# Mutating a minibinder against a gamma-glutamylcyclotransferase AIG2-like protein

The target is the gamma-glutamylcyclotransferase AIG2-like domain-containing protein from Robiginitomaculum sp., or possibly one domain of it.

Target sequence: MNTVLFVYGTLAPGEENAHIMDGMVGEWHCAFVRGTRYDTGWGTHKKHPGFMPDENAAPIKGLVFISNDLPAHWTRLDKFEGENYQRVPIKAVMDNGEIIEAQIYRAV

Starting binder sequence: MDYEFLLNFIRSIRDIDPEAYVRALKNARRDVKRYGRNPKHRAEARRILREVDRLLEEAERES

Here is the predicted structure of the unmutated complex.
Amino acid sequence: MNTVLFVYGTLAPGEENAHIMDGMVGEWHCAFVRGTRYDTGWGTHKKHPGFMPDENAAPIKGLVFISNDLPAHWTRLDKFEGENYQRVPIKAVMDNGEIIEAQIYRAV
Amino acid sequence: MDYEFLLNFIRSIRDIDPEAYVRALKNARRDVKRYGRNPKHRAEARRILREVDRLLEEAERES
């Protein structure tokens, strides 16, 4: 859990802010979480989708990043996402069938 | 481990990403077989394996 981040937006490899994940050694896997992704239109987050967790909703596809380096970087990542996002736990299913507890940034 | 929750989640992936669905079923099958090596879990594991095998056979006919 403290070593896993689910991303569904611009932090993903190849996306606008992928460089924010630099400096950590880890693995990326396709994964799914249940909830609703939507476009935010607020402030510095105009290009960042929001997410509302909902275990009764259809899944959305994203990526988990698994890294023992994450604990040293959570404060930096939280500051990058800012006060309009909150980091919360979520259950994800990786494309290999494993359930993994991840952190996810939901829009406040 | 709540394998009924896992299978429900895996089923919901089918229409989104059929290849990930099949991979997840195959991995779940392996994990449930390992889980069922413990005699305390054997009946539960057999029940879950029947459903996983059914889903894999169905997916193979449709591919």

None of these binders has been made or tested, so every structure and binding effect here is a prediction.

## The first helix and the target's strands

The first trial makes F5->A in the binder's first helix, where the phenylalanine rests against target K91. What does this mutation do to the strength of the complex?

It is predicted to strengthen it. A5 has no lasting contact, but the interface shifts: binder I16 reaches target F32, R23 meets target N96, and N27 hydrogen-bonds to the backbone of target G97. Binder N8 loses its backbone hydrogen bond with target R34, D17 its salt bridge to target K61, and A20 its contact with target F32. Removing the ring may let the helices settle more favorably. This design becomes the parent, the best so far, on which further mutations are made.

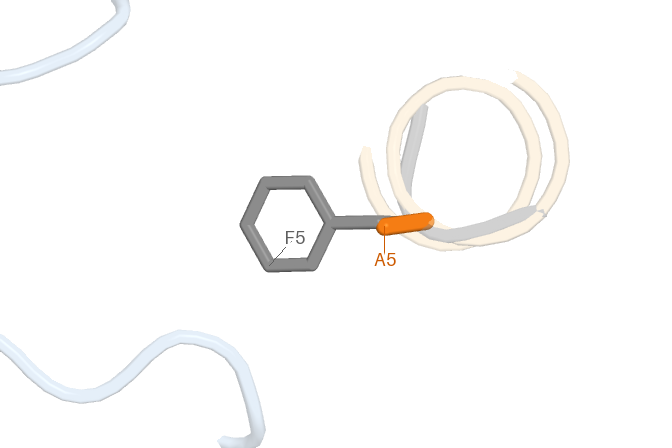
F5->A, with the old binder overlaid on the new pose and the old side chain gray, the new one orange; target residues, blue in these close-ups, are too distant to appear. In every panel, a dashed line is a polar contact in that particular model; some don't hold up in repeat predictions, and the text doesn't count them.

Binder I16 lies against target F32 and P59, and A24, in the second helix, against target G97. Suppose we swap in I16->Y/A24->K. Would that be an upgrade for binding?

No, the prediction is a large downgrade, and the parent stays. The variant cannot be placed reliably, so there are no new contacts to read. Both side chains grow, and either could crowd the target.

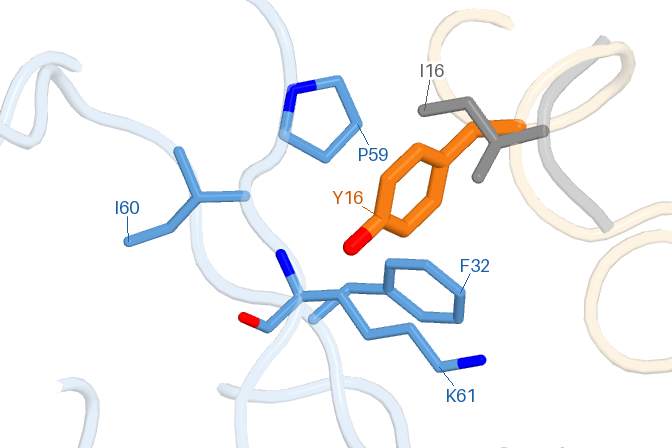
I16->Y near target F32, P59, I60 and K61, with the variant overlaid on the parent's pose.

Binder F9 spans target F32, V33, R34 and V93, while D17, in the loop after the first helix, touches target F32. Does F9->Y/D17->E reduce the binder's affinity?

Yes, predicted affinity falls sharply, and no dependable pose emerges. Tyrosine's hydroxyl may be costly to bury without a hydrogen-bond partner, though the longer acid at 17 could also be responsible.

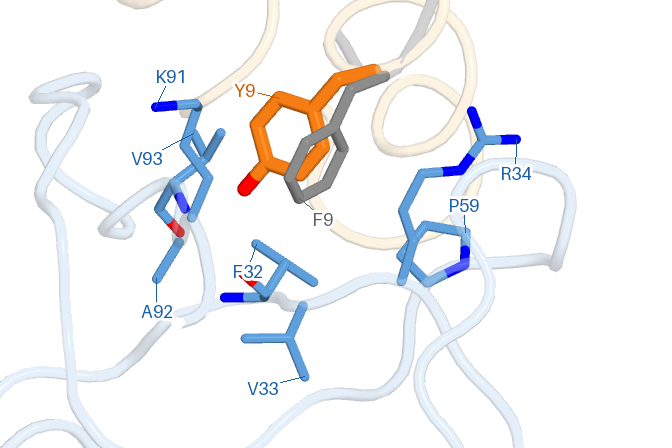
F9->Y, overlaid on the parent's pose, among target F32, V33, R34, P59 and K91 to V93.

Binder S12 sits against target P59, and A20 against target D95. Would leaving S12->T/A20->Q out of the panel mean missing a better binder?

No, predicted binding declines steeply, and the binder's position becomes uncertain. Threonine adds a branch that helices accommodate less readily, and glutamine puts a long polar chain where only a methyl group sat. Either might disturb a close fit.

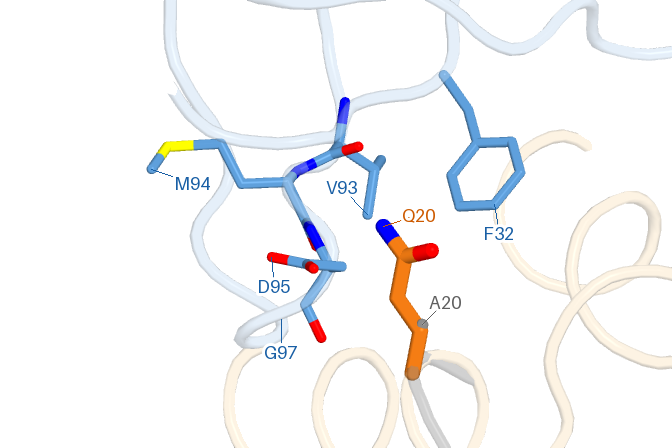
A20->Q, overlaid on the parent's pose, beside target F32, V93, M94, D95 and G97.

Now take I16->Q alone, replacing the binder isoleucine that covers target F32 and P59. How does the strength of the complex respond?

The complex is predicted to weaken, so isoleucine stays. Q16 still touches target F32 and hydrogen-bonds to the backbone of target P59, which binder I13 now contacts too. The new bond apparently does not repay the loss of isoleucine's nonpolar fit against the two rings.

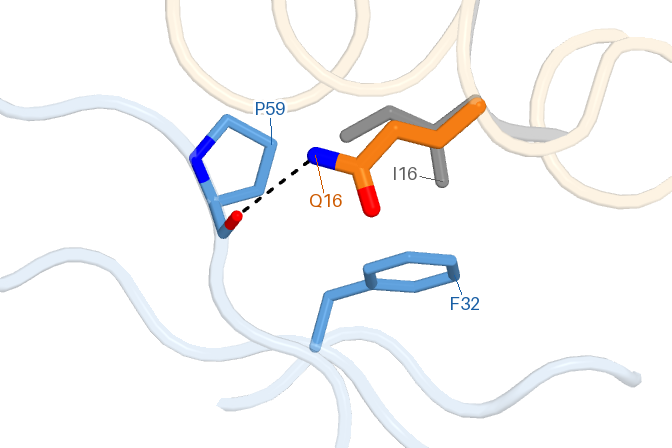
I16->Q beside target F32 and P59.

## The second helix and target G97 to I99

Binder N27 leans on target G97 and hydrogen-bonds to its backbone, while N38, in a loop, has no regular partner on the target. Would swapping in N27->S/N38->D be an upgrade?

Yes, it is a predicted upgrade, and this design becomes the parent. S27 keeps the hydrogen bond without the packing contact, and D38 stays clear of the target. Serine may make the same bond with less bulk and flexibility, but aspartate could also help through charge or loop stability, so neither can take the credit alone.

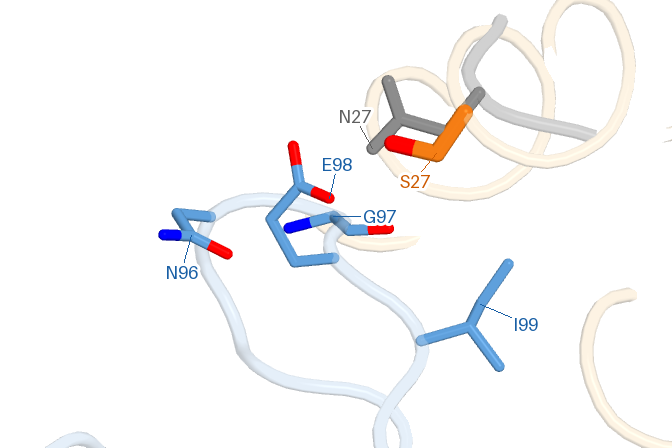
N27->S near target N96, G97, E98 and I99.

Binder A28 only grazes target I99, and R30 forms a salt bridge with target E98. Does A28->I/R30->H lower affinity?

Yes, modelled affinity drops greatly, leaving no trustworthy pose. Histidine is shorter than arginine and mostly uncharged at neutral pH, so it probably cannot sustain the salt bridge. The branched isoleucine may add trouble of its own.

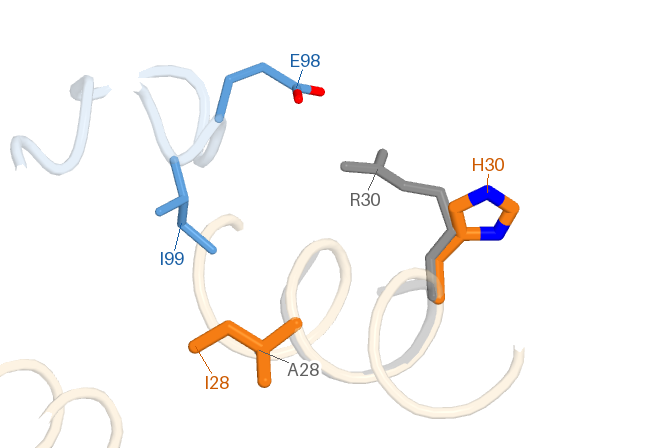
A28->I/R30->H, overlaid on the parent's pose, near target E98 and I99.

## Around target F32

Binder I13 nestles among target F32, P59 and V93, and A20 touches target D95. If we dropped I13->L/A20->V from the panel, would we miss a better binder?

Yes, this one is predicted to bind far better, and it is the new parent. L13 keeps isoleucine's partners, V20 touches target F32 as well as D95, and binder F9 now reaches target P59. Reshaping one nonpolar side chain and modestly enlarging another seems to fill the space around target F32 more completely, though their separate contributions are unknown.

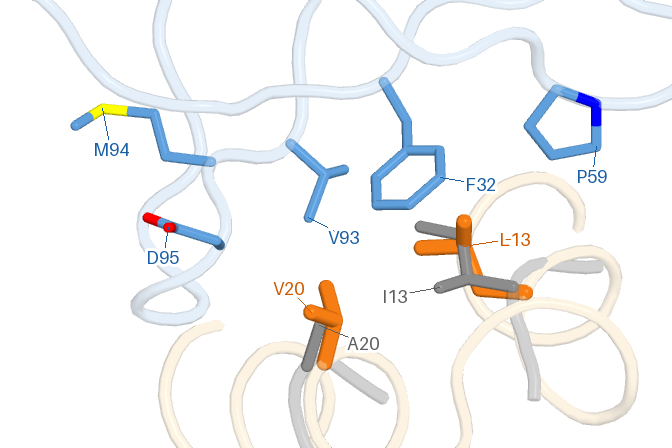
I13->L/A20->V with target F32, P59, V93, M94 and D95.

Binder D17 touches target F32, while R23 lies along target N96 and hydrogen-bonds to the backbone of target D95. What does D17->L/R23->K do to the complex?

It weakens it greatly in the prediction, and the parent stands. L17 still meets target F32 and K23 still meets target N96, but the hydrogen bond is gone, and binder I16 and V20 both lose target F32. Lysine may lack arginine's reach, or leucine may disturb its neighbors. An extra nonpolar residue near this ring is no guarantee of better packing.

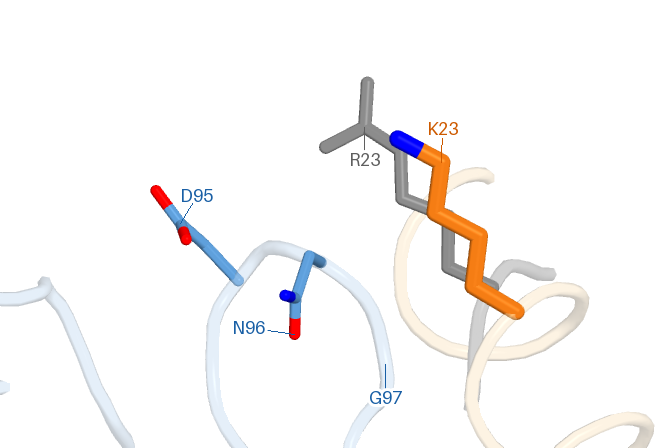
R23->K beside target D95, N96 and G97.

Binder F9 and L13 both contact target F32, P59 and V93, and F9 extends to target V33 and R34. Suppose F9->A/L13->R went in. Would binding benefit?

No, a severe downgrade is predicted, with no reliable placement. Alanine would leave a gap where the ring was, and arginine would bring a charge into a nonpolar cluster. Either is a plausible cause.

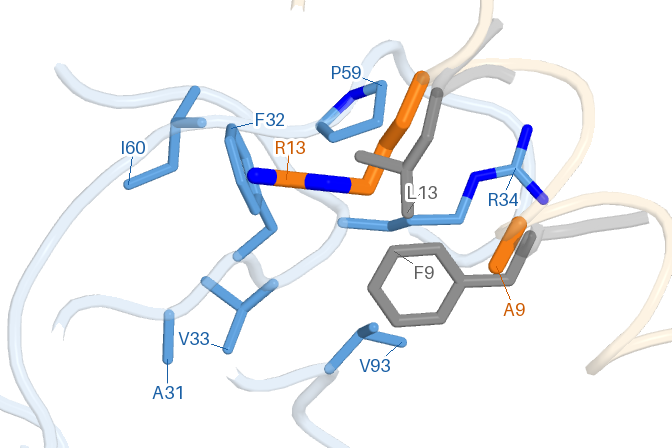
F9->A/L13->R, overlaid on the parent's pose, near target A31 to R34, P59, I60 and V93.

## Along the binder's three helices

Neither binder K33, in the second helix, nor E57, in the third, makes lasting contact with the target. Does K33->M/E57->A reduce affinity?

No, predicted affinity stays about the same, and the parent is kept. M33 and A57 also remain out of contact, which probably explains why removing these charges matters little.

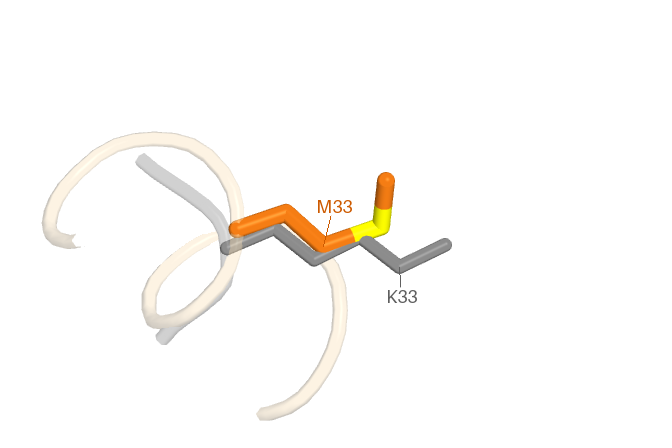
K33->M, with no target residue near enough to show.

Binder A28 brushes target I99, and H41, in the third helix, has no regular target contact. Would skipping A28->L/H41->E cost us a better binder?

No, it is expected to bind about as well as the parent, which stays. L28 still only brushes target I99, and E41 finds no partner. Binder F9 gains target K91 and A24 gains target G97, while M1 loses target K91 and L6 loses target I99, changes that may cancel. Position 28 can evidently take some bulk, which points tentatively to R30->H in the earlier pair, although leucine and isoleucine differ in shape.

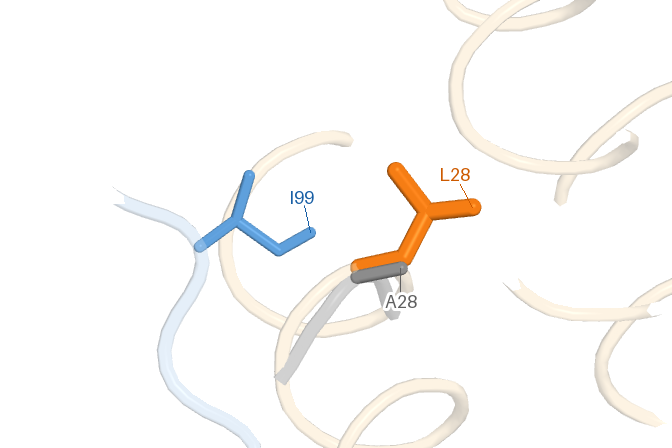
A28->L next to target I99.

Binder L13 and I16 share target F32 and P59, and L13 also touches target V93. What happens to the strength of the complex with L13->D/I16->T?

It is predicted to fall greatly, and the binder has no convincing pose. Aspartate would be expensive to strip of water in this nonpolar site, and threonine offers less nonpolar surface than isoleucine. Both may contribute.

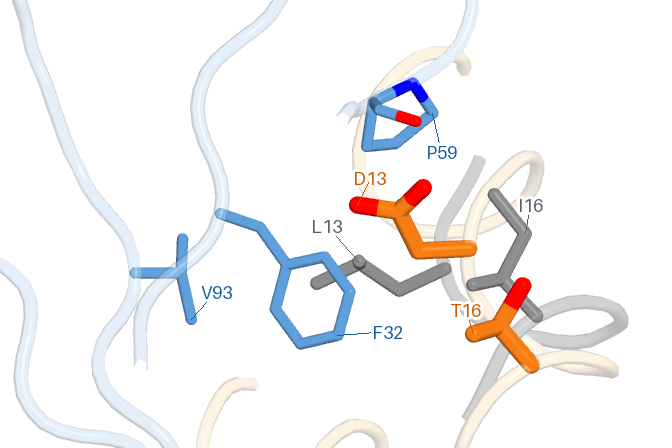
L13->D/I16->T, overlaid on the parent's pose, near target F32, P59 and V93.

Binder D31, in the second helix, makes only glancing contact with target I99. Would putting in D31->I improve binding?

No, the prediction is more of a wash, so aspartate stays. I31 does settle against target I99, a chemically sensible pairing, but the contact may be too exposed to add much.

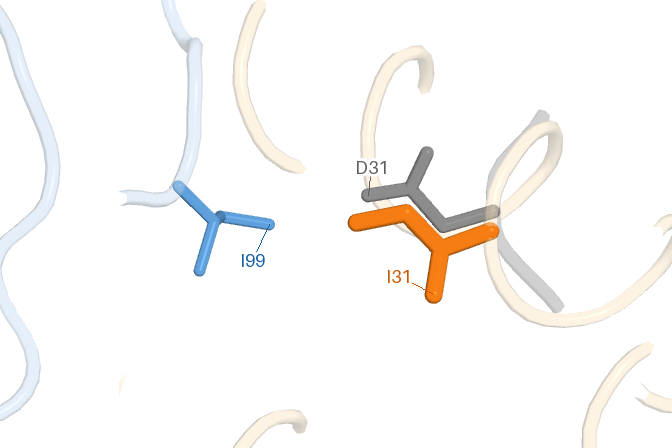
D31->I beside target I99.

With binder I16 on target F32 and P59, and D31 skimming target I99, does I16->F/D31->N reduce affinity?

Yes, it lowers predicted affinity, and the parent remains. F16 contacts target A58 and P59 but leaves F32, binder F9 loses target P59, and N31 still only skims target I99. Since position 31 tolerated isoleucine, the ring at 16 is the likelier cause: being nonpolar seems insufficient without the right shape.

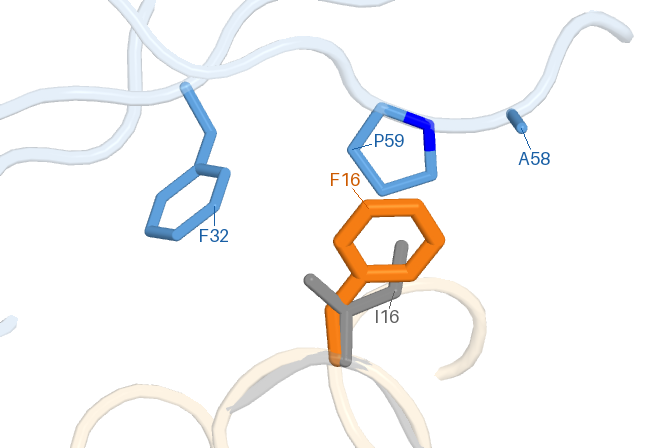
I16->F near target F32, A58 and P59.

Binder V52, in the third helix, has no persistent contact with the target. Would omitting V52->I mean overlooking a better binder?

No, predicted binding is about the same, and valine is kept. I52 also stays off the target, so the extra carbon probably makes little difference to the interface.

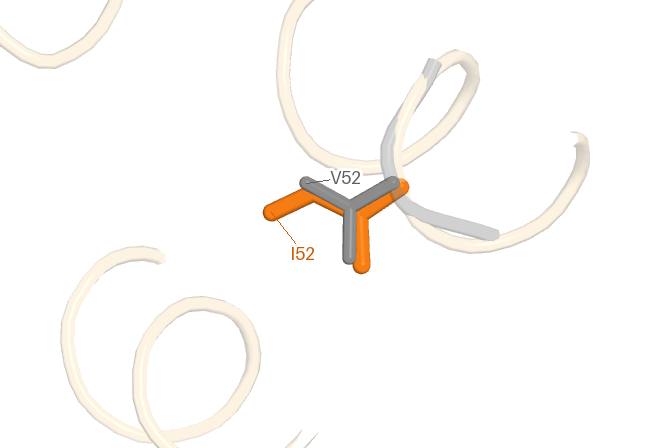
V52->I, with no target residue close enough to draw.

Binder I16 covers target F32 and P59, while A24 lightly touches target V93, G97 and I99. What does I16->Y/A24->M do to the strength of the complex?

It is predicted to weaken it greatly, with no credible pose, so the parent stays. Both variants carrying Y16 fare this way, consistent with a poor fit for rings there. Both also lengthen residue 24, however, so crowding near target G97 is an equally possible explanation.

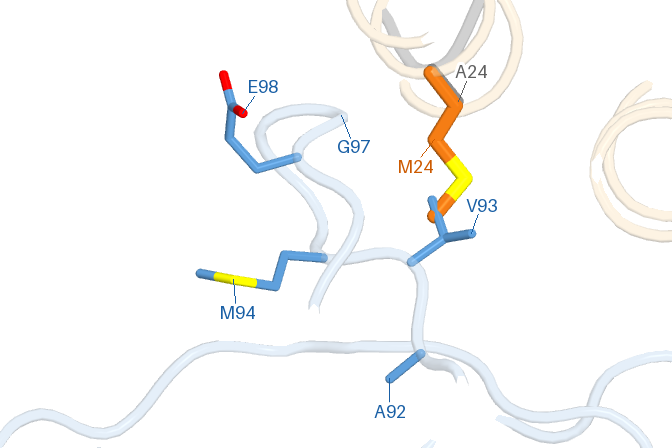
A24->M, overlaid on the parent's pose, near target A92, V93, M94, G97 and E98.

## The interface as a whole

The best design carries F5->A/I13->L/A20->V/N27->S/N38->D. It is predicted to bind far better than the starting binder, and its interface is modelled with confidence.

Final binder sequence: MDYEALLNFIRSLRDIDPEVYVRALKSARRDVKRYGRDPKHRAEARRILREVDRLLEEAERES

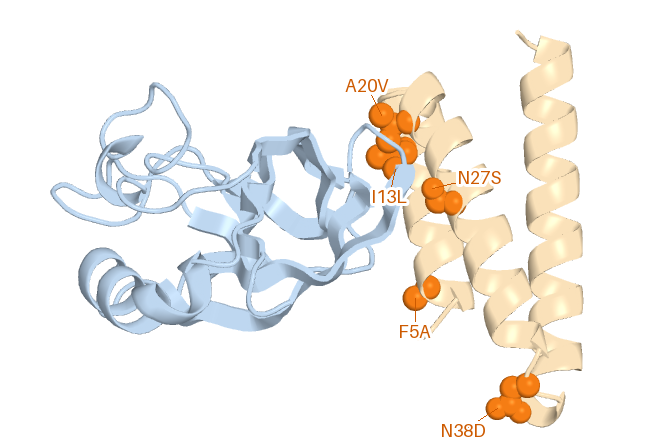
The final complex, with the target pale blue, the binder pale orange and the side chains changed from the start as orange spheres.

The predictions favor a closely fitted nonpolar cluster over target F32, P59 and V93: phenylalanine at binder position 9, leucine at 13, isoleucine at 16 and valine at 20, flanked by S12 and D17. Beside it, they favor keeping polar partners for the target's D95 to E98 stretch: binder R23 for the D95 backbone, S27 for the G97 backbone and R30 for the charge of E98. Alanine is preferred to phenylalanine at binder position 5, while the changes tried at 31, 33, 41, 52 and 57 bring no predicted gain.

The predictions argue against polar or charged residues in the cluster, rings at binder position 16, long side chains at 20 or 24, and replacing either arginine. Most of those warnings come from paired mutations and are provisional. Only I16->Q isolates a predicted loss, and it suggests that on this part of the target a good nonpolar fit is worth more than an added hydrogen bond.